Binding the Strand Backbone of a Bacterial Hsp20 Protein with a Nanobody

A surface built largely from β-strands poses a problem of chemical matching: exposed backbone groups need hydrogen-bond partners, nonpolar side chains need cover, and nearby charges must be accommodated. The site considered here, on an Hsp20/alpha crystallin family protein from a Myxococcales bacterium, combines such strands with a short helix and a loop, both bearing arginine.

The target sequence is: MHDRDESVARLLRFRQSLEQLIEDVLPGPADSLAAGGPPAPLDVFLRPDEVEIHVELPGARARDLEVSALGQRLVIEGVRPGERAEAGSYLCLERPIGRFRRVVELPVVADTRRATGHLRDGVLVVRIPRIQDRRGTPRPVPIDETPPR

The starting binder is a nanobody of 124 residues: QVQLQESGGGLVQPGGSLRLSCAASGRTFEYYIMGWFRQAPGKGREFVASINMAGDRTDYTDSVKGRFTISRDNAKNTMYLQMNNLKPEDTATYYCARMSIISTSRPEDAAKHWGQGTQVTVSS

Predicted structure:
């Protein structure tokens, strides 16, 4: 038995099991327990009428990804593709492959119930309409009578 | 962990109506796009309808437009499919599914969790 390959596989399965348990108890919190490497890099871009999020997921397919909305958070999760070497041993395992989960806190008030996403050339683009009026206005004027609910 | 349970299927004459329900367990129903698919004997599952999390954007396959209406009640964790003017070609097992927001050319690729199905039979 190749002990390094088997040990890495056990570690990854263990991390996936922990991630599932955490997800069941605390939906949406941490992507660090899911990652086999660094979290999926992302950008958050503000437009006048929407928030746009770009997530770098090289080789990923839409069927292997899930994006869900929870209040002012997005949960982006899935499986990043990768091949395991069948002959030899890993001397460095830095590519982010396998299950991942990334939680994004939105920097402005946005309507996550109308979020849309598409995957193109290894980049997932999620668009979320901003809420108009007082809650959706970028750089709001908080001296008005906008009470929180 | 989520469980989806369809109900409301049955036998109906051509031109008749049925209303399907999909009850979801758990606390996260409102966070997902929901959809209906169907599978006729010997065929694959095909997309029927979907509804966004807010309930205000819907999509339908062409063969059911104008006859079927999808809706959801997030307070009851339930999605519905009102099927009017049913035709024999609507005969199938109908499945509800929880879907990702990622648009795809094949809507079944966005479906992540499936119910058990309910039979709809349209025959004279």
């Amino acid at each position: 038995m190749h002990d390094r390959d088997e040990s890495v596989a056990r570690l990854l399965r263990f991390r996936q099991s922990l991630e599932q348990l955490i997800e069941d108890v605390l939906p949406g919190p941490a992507d660090s327990l899911a990652a086999g490497g660094p979290p999926a890099p992302l950008d958050v871009f503000l437009r006048p009428d929407e928030v746009e999020i770009h997530v770098e997921l090289p080789g990923a397919r839409a069927r292997d990804l899930e994006v869900s909305a929870l209040g002012q958070r997005l949960v982006i999760e899935g499986v990043r593709p990768g091949e395991r070497a069948e002959a030899g041993s890993y001397l460095c395992l830095e590519r982010p492959i396998g299950r991942f989960r990334r939680v994004v806190e939105l920097p402005v008030v946005a309507d996550t119930r109308r979020a849309t996403g598409h995957l193109r050339d290894g980049v997932l683009v999620v668009r979320i309409p901003r809420i108009q009026d007082r809650r959706g206005t970028p750089r709001p004027v908080p001296i008005d009578e906008t009470p929180p609910r | 962990q989520v469980q989806l349970q369809e109900s409301g299927g049955g036998l109906v004459q051509p031109g008749g109506s049925l209303r399907l329900s999909c009850a979801a367990s758990g606390r996260t129903f409102e966070y997902y796009i929901m959809g209906w698919f169907r599978q006729a004997p010997g065929k694959g599952r095909e997309f029927v309808a979907s509804i966004n999390m807010a309930g205000d954007r819907t999509d339908y396959t062409d063969s059911v437009k104008g006859r079927f209406t999808i809706s959801r009640d997030n307070a009851k964790n339930t999605m519905y499919l009102q099927m009017n003017n049913l035709k024999p070609e609507d005969t199938a097992t109908y499945y509800c599914a929880r879907m990702s927001i990622i648009s795809t050319s094949r809507p079944e690729d966005a479906a992540k969790h499936w119910g058990q199905g309910t039979q709809v039979t349209v025959s004279s």

Residues are numbered sequentially along each chain, without an antibody numbering scheme. All complexes are computed models, and all binding outcomes are predicted from them rather than measured. Each mutant is made from, and compared with, the best design so far, called the parent.

In the starting model, the binder's CDR3 pairs with the backbone of target Gly117 through Ile101 and Ser103, while Ile102 lies against target Ala62, Leu65, Val67 and Leu124. CDR2 meets the loop carrying target Arg113 and Arg114, and CDR1 rests on target Ser68, Ala69 and Leu70.

After Ser100Val, the binder likely binds far more loosely. Ser100, in CDR3, only grazes target Leu65, Glu66 and Val67, and the mutant cannot be placed reliably on the target. Such light contacts do not explain the loss, although a branched side chain may fit poorly within the loop.

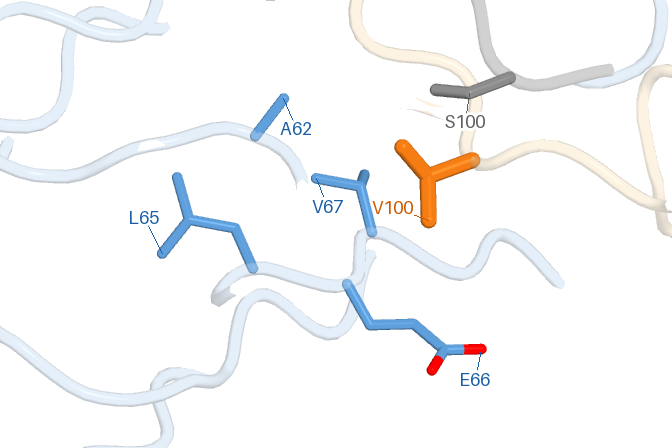
Ser100Val near target Leu65, Glu66 and Val67, with the old side chain in gray, the new one in orange and target residues in blue. These views use one predicted model apiece and draw its polar contacts as dashes; the text counts only contacts that most of the models share.

With Lys112Glu, predicted binding is much looser than in the parent. This CDR3 lysine hydrogen-bonds to the backbone of target Ala62, Arg63 and Leu65 and lies against Glu66, whereas the mutant has no dependable binding geometry. A carboxylate cannot donate hydrogen bonds to carbonyls, and Glu66 probably repels it.

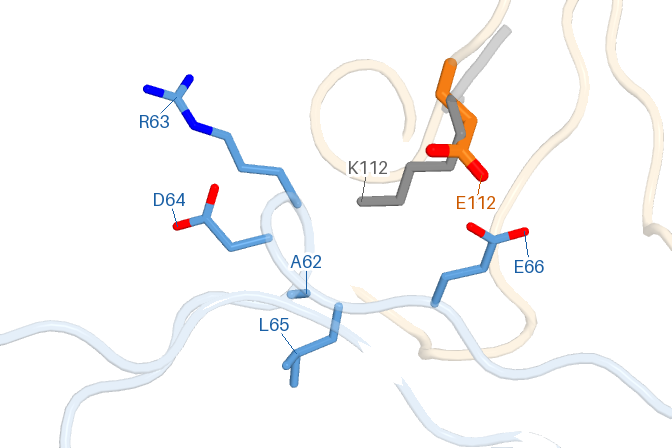
Lys112Glu beside the target segment from Ala62 to Glu66.

The Tyr31Trp + Ile102Trp + Ser103Thr mutant, set against the parent, is predicted to be a much weaker binder. It alters the CDR1 contact with target Ala69 and Leu70, the CDR3 packing around Leu65 and Val67, and a residue bonded to Gly117. No convincing complex emerges. Tryptophan may be too large for the place Ile102 occupies, but the three effects cannot be separated.

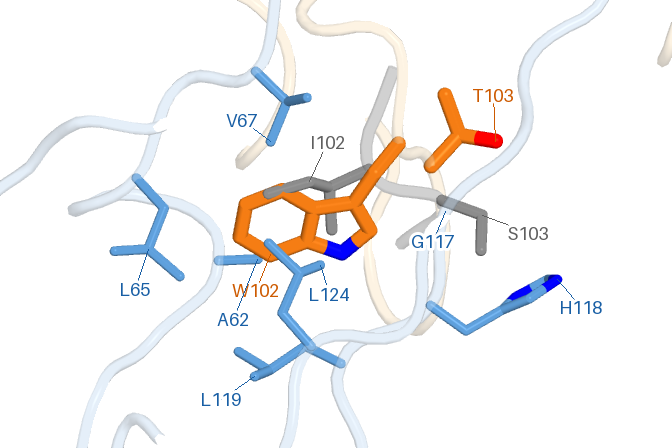
Ile102Trp + Ser103Thr with target Leu65, Val67, Gly117 and Leu124.

For Ala54Trp, the predicted outcome is a large loss of affinity. Ala54, in CDR2, sits against target Arg113 and Arg114 and shares a backbone hydrogen bond with Arg113. The mutant's placement is uncertain, plausibly because so close an approach leaves no room for an indole ring.

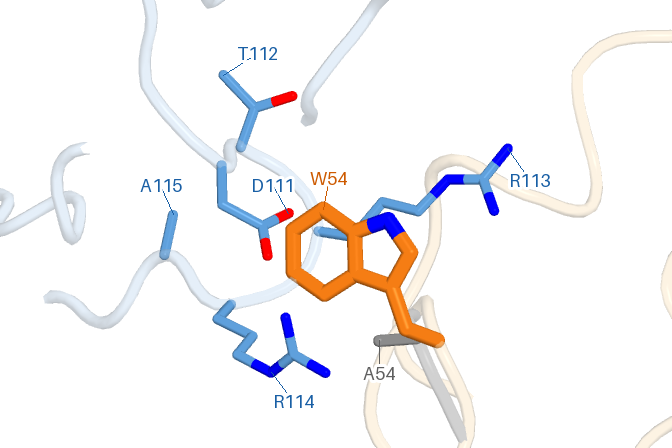
Ala54Trp, laid onto the parent's pose, near target Arg113 and Arg114.

Following Ser103Gly, computed affinity decreases sharply relative to the parent. Binder Ser103 holds the backbone of target Gly117 through both its main chain and its hydroxyl. Glycine removes the hydroxyl and makes the loop more flexible, and either change could explain why no well-defined complex is found.

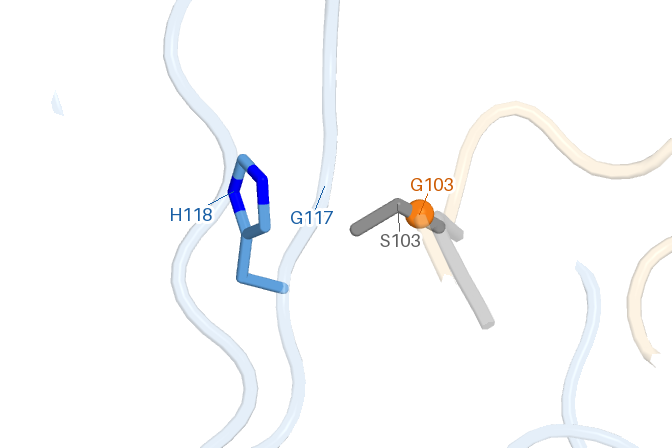
Ser103Gly beside target Gly117 and His118.

After Met53Ser + Ala54Ser + Asp109Tyr, the binder is expected to bind far more loosely. In the parent, the two CDR2 residues contact target Arg113, Ala54 also touches Arg114, and Asp109 in CDR3 meets Arg63. The mutant has no trustworthy pose. Two polar serines may cover the arginines' aliphatic stems poorly, though no single mutation can be blamed.

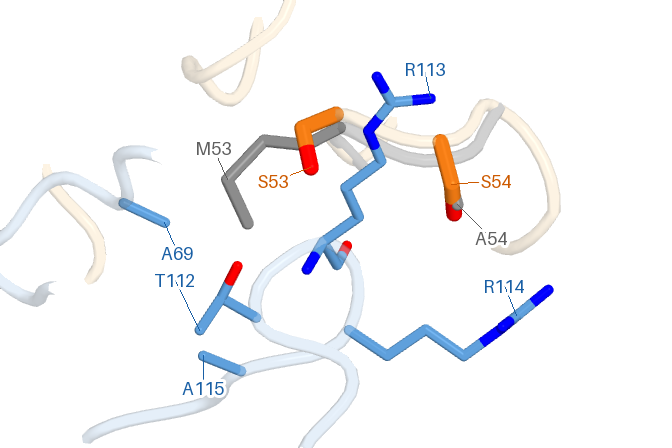
Met53Ser + Ala54Ser, laid onto the parent's pose, near target Arg113 and Arg114.

With Ser103Pro + Arg106Tyr + Ala110Ile, all in CDR3, modelled binding is much looser than in the parent. Binder Arg106 lies near the like charge of target Arg63, and Ala110 has no lasting target contact. Proline lacks both the amide hydrogen and the hydroxyl that Ser103 can offer target Gly117, which may outweigh any relief of repulsion. The mutant's contacts are too uncertain to confirm this.

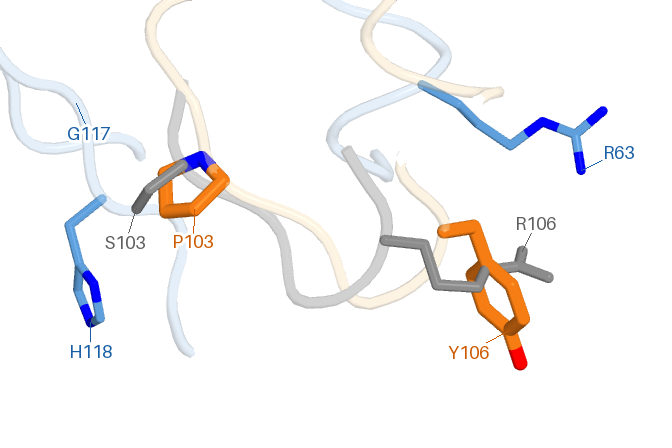
Ser103Pro + Arg106Tyr with target Arg63, Gly117 and His118.

The Lys112Tyr mutant is predicted to be a weaker binder than the parent. Lysine's hydrogen bonds to target Ala62, Arg63 and Leu65 give way to an ill-defined interface. Since a neutral replacement also fares poorly, the ammonium group itself probably matters, being able to serve several carbonyls at once.

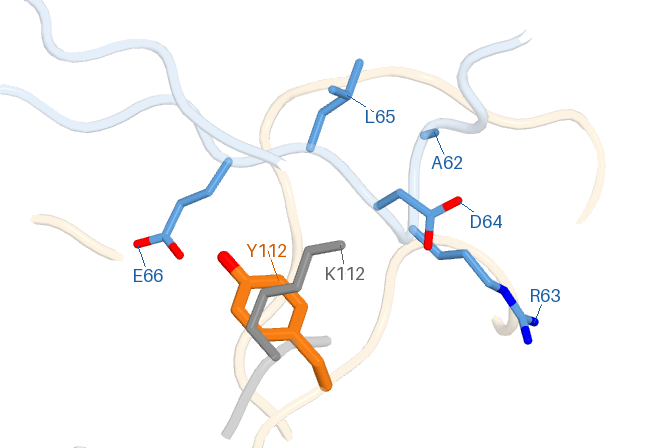
Lys112Tyr beside the target segment from Ala62 to Glu66.

For Glu30Leu + Met53Ile + Ser103Asn, the predicted outcome is a loss of affinity. Position 30, in CDR1, trades a glancing contact with target Arg113 for one with Ala69, and Ile53 still meets Arg113. Asn103 keeps the backbone pairing with target Gly117 but loses serine's additional hydrogen bond. That loss is a plausible, unisolated cause, and the mutant falls behind despite new backbone bonds from binder Ile101 and Asp109 to target Val67 and Arg63, respectively.

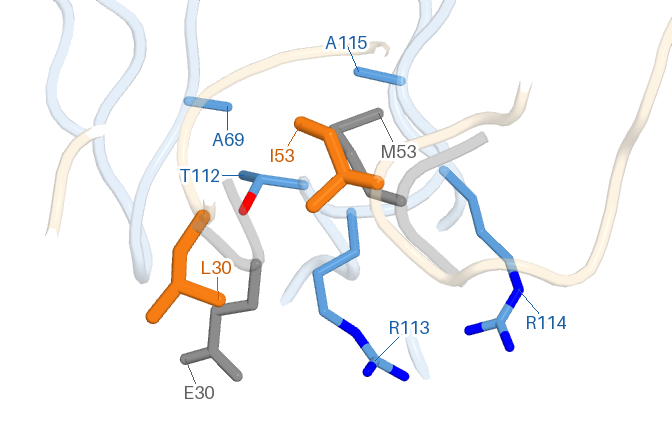
Glu30Leu + Met53Ile near target Ala69 and Arg113.

Following Ile33Pro, predicted affinity increases, and this mutant replaces the starting design as the parent. Neither residue at this CDR1 position touches the target consistently, but binder Ile102 gains a contact with target Gly117. The effect appears indirect, perhaps because proline restricts the backbone to a favorable shape.

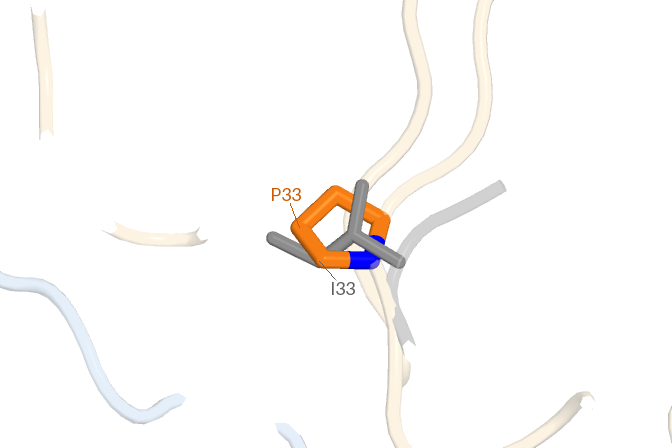
Ile33Pro, with no target residue close enough to be drawn.

After Met53Ala, the binder is expected to bind more tightly, and the mutation is carried forward. Alanine still touches target Arg113, but the binder shifts. Its Tyr32 reaches target Leu70, and its Ser100 meets Glu66 and hydrogen-bonds to the Val67 backbone, while the contact between Ile102 and Gly117 is lost. The shorter side chain may let the nanobody settle more favorably.

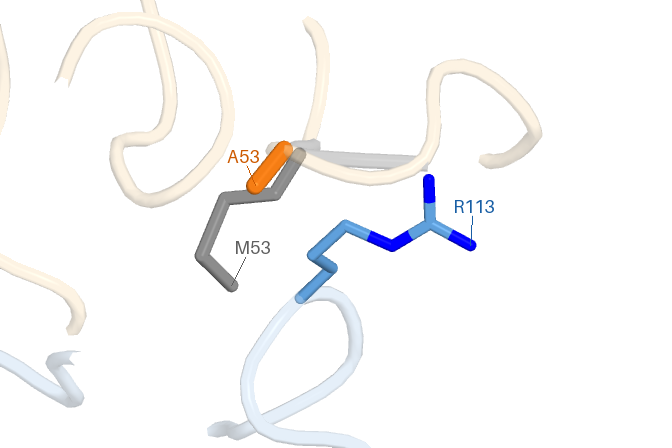
Met53Ala beside target Arg113, with the old binder laid onto the new pose.

With Lys112Glu, now made in this parent, predicted binding is again looser. The hydrogen bonds to target Ala62, Arg63 and Leu65 disappear, and glutamate sits near the like charge of Glu66. The binder moves, and although its Ile102 gains contact with target Ala62, the new contacts of Tyr32 and Ser100 are lost. This supports the earlier inference of lost hydrogen bonding and added repulsion.

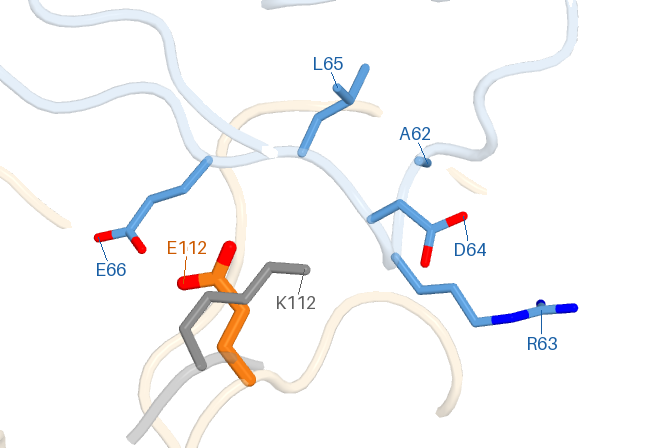
Lys112Glu with target Ala62, Arg63, Leu65 and Glu66.

The Asp109Tyr mutant is predicted to be about equivalent to the parent and is not retained. Binder Asp109 by now forms a salt bridge with target Arg63, whereas tyrosine only rests against it. Binder Arg106 also ceases to lie near Arg63, so a lost attraction and a lost repulsion may cancel.

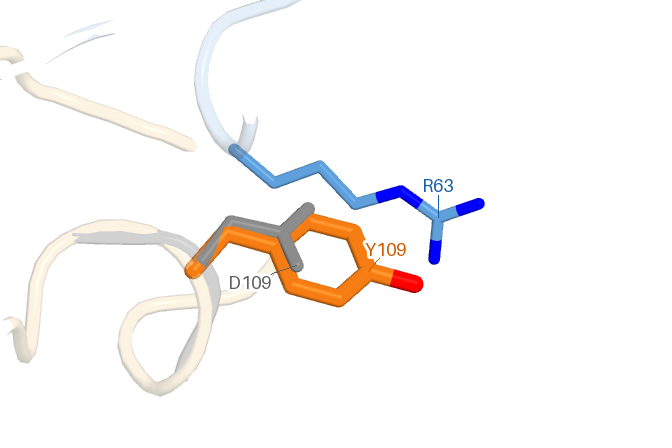
Asp109Tyr beside target Arg63.

For Glu30Arg + Tyr31Ser + Tyr32Phe, the predicted outcome is a gain of affinity, and all three CDR1 mutations enter the parent. Arg30, like glutamate, only brushes target Arg113. Ser31 gives up tyrosine's contacts with target Leu70 and Gly71, and Phe32 keeps Ser68 but releases Leu70. As the pose changes, binder Ser100 and Ile101 lose their hydrogen bonds to target Val67, and Ser100 its packing against Glu66. These losses do not explain the gain, and no one mutation can be credited.

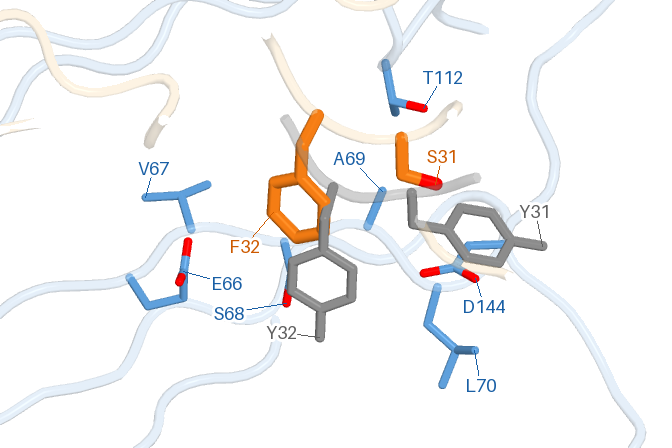
Tyr31Ser + Tyr32Phe near target Ser68, Ala69 and Leu70.

Following Ala53Phe, computed affinity decreases, so alanine stays. Both side chains contact target Arg113, leaving size as a likely distinction: alanine outperforms methionine and phenylalanine in single mutations. Serine and isoleucine appear only alongside other changes and cannot test this reading.

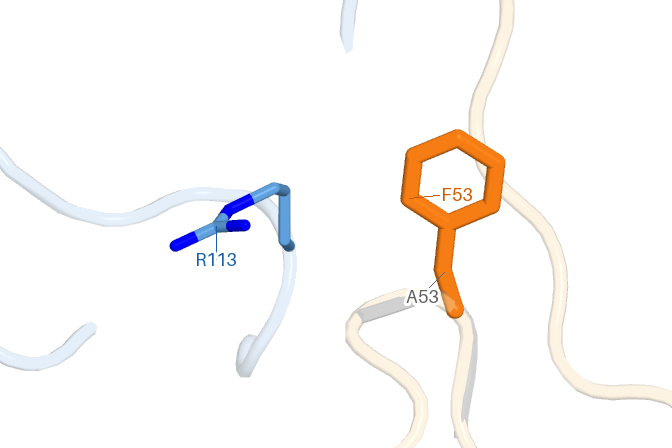
Ala53Phe beside target Arg113, with the old binder laid onto the new pose.

The best design overall carries Glu30Arg + Tyr31Ser + Tyr32Phe + Ile33Pro + Met53Ala. It is predicted to bind far better than the starting nanobody, and its interface is modelled with confidence.

Its sequence is: QVQLQESGGGLVQPGGSLRLSCAASGRTFRSFPMGWFRQAPGKGREFVASINAAGDRTDYTDSVKGRFTISRDNAKNTMYLQMNNLKPEDTATYYCARMSIISTSRPEDAAKHWGQGTQVTVSS

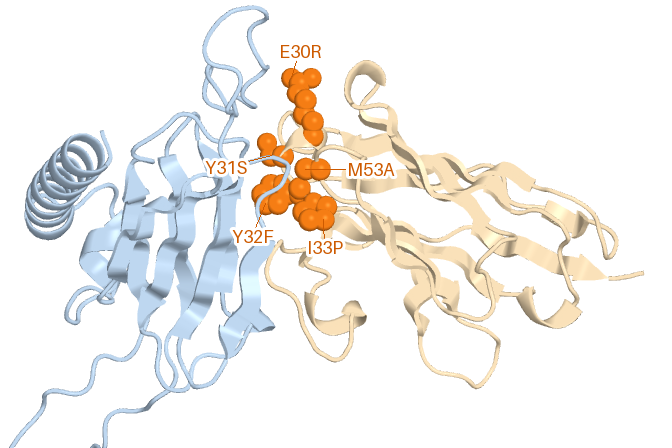
The whole final complex, with the target in pale blue, the binder in pale orange and the side chains that differ from the start as orange spheres.

The predictions favor a binder whose CDR3 satisfies the target's backbone. Binder Ile101 and Ser103 pair with target Gly117, the serine adding a bond through its small hydroxyl side chain, and Lys112 donates hydrogen bonds to target Arg63 and Leu65. Aliphatic side chains at binder positions 101 and 102 cover the patch around target Leu65, Val67 and Leu124. Complementary charges complete the final interface, with binder Asp56 bridging to target Arg114 and binder Arg98 to target Glu66.

In CDR2, the models favor alanine at positions 53 and 54, close against the target's arginine loop. In CDR1 they favor proline at 33 and, as a group, arginine, serine and phenylalanine at 30 to 32, with the ring on target Ser68. Binder position 109 tolerates aspartate or tyrosine. The changes they disfavor are bulky aromatics at 53 or 54, valine at 100, loss of the serine at 103, and glutamate or tyrosine in place of Lys112.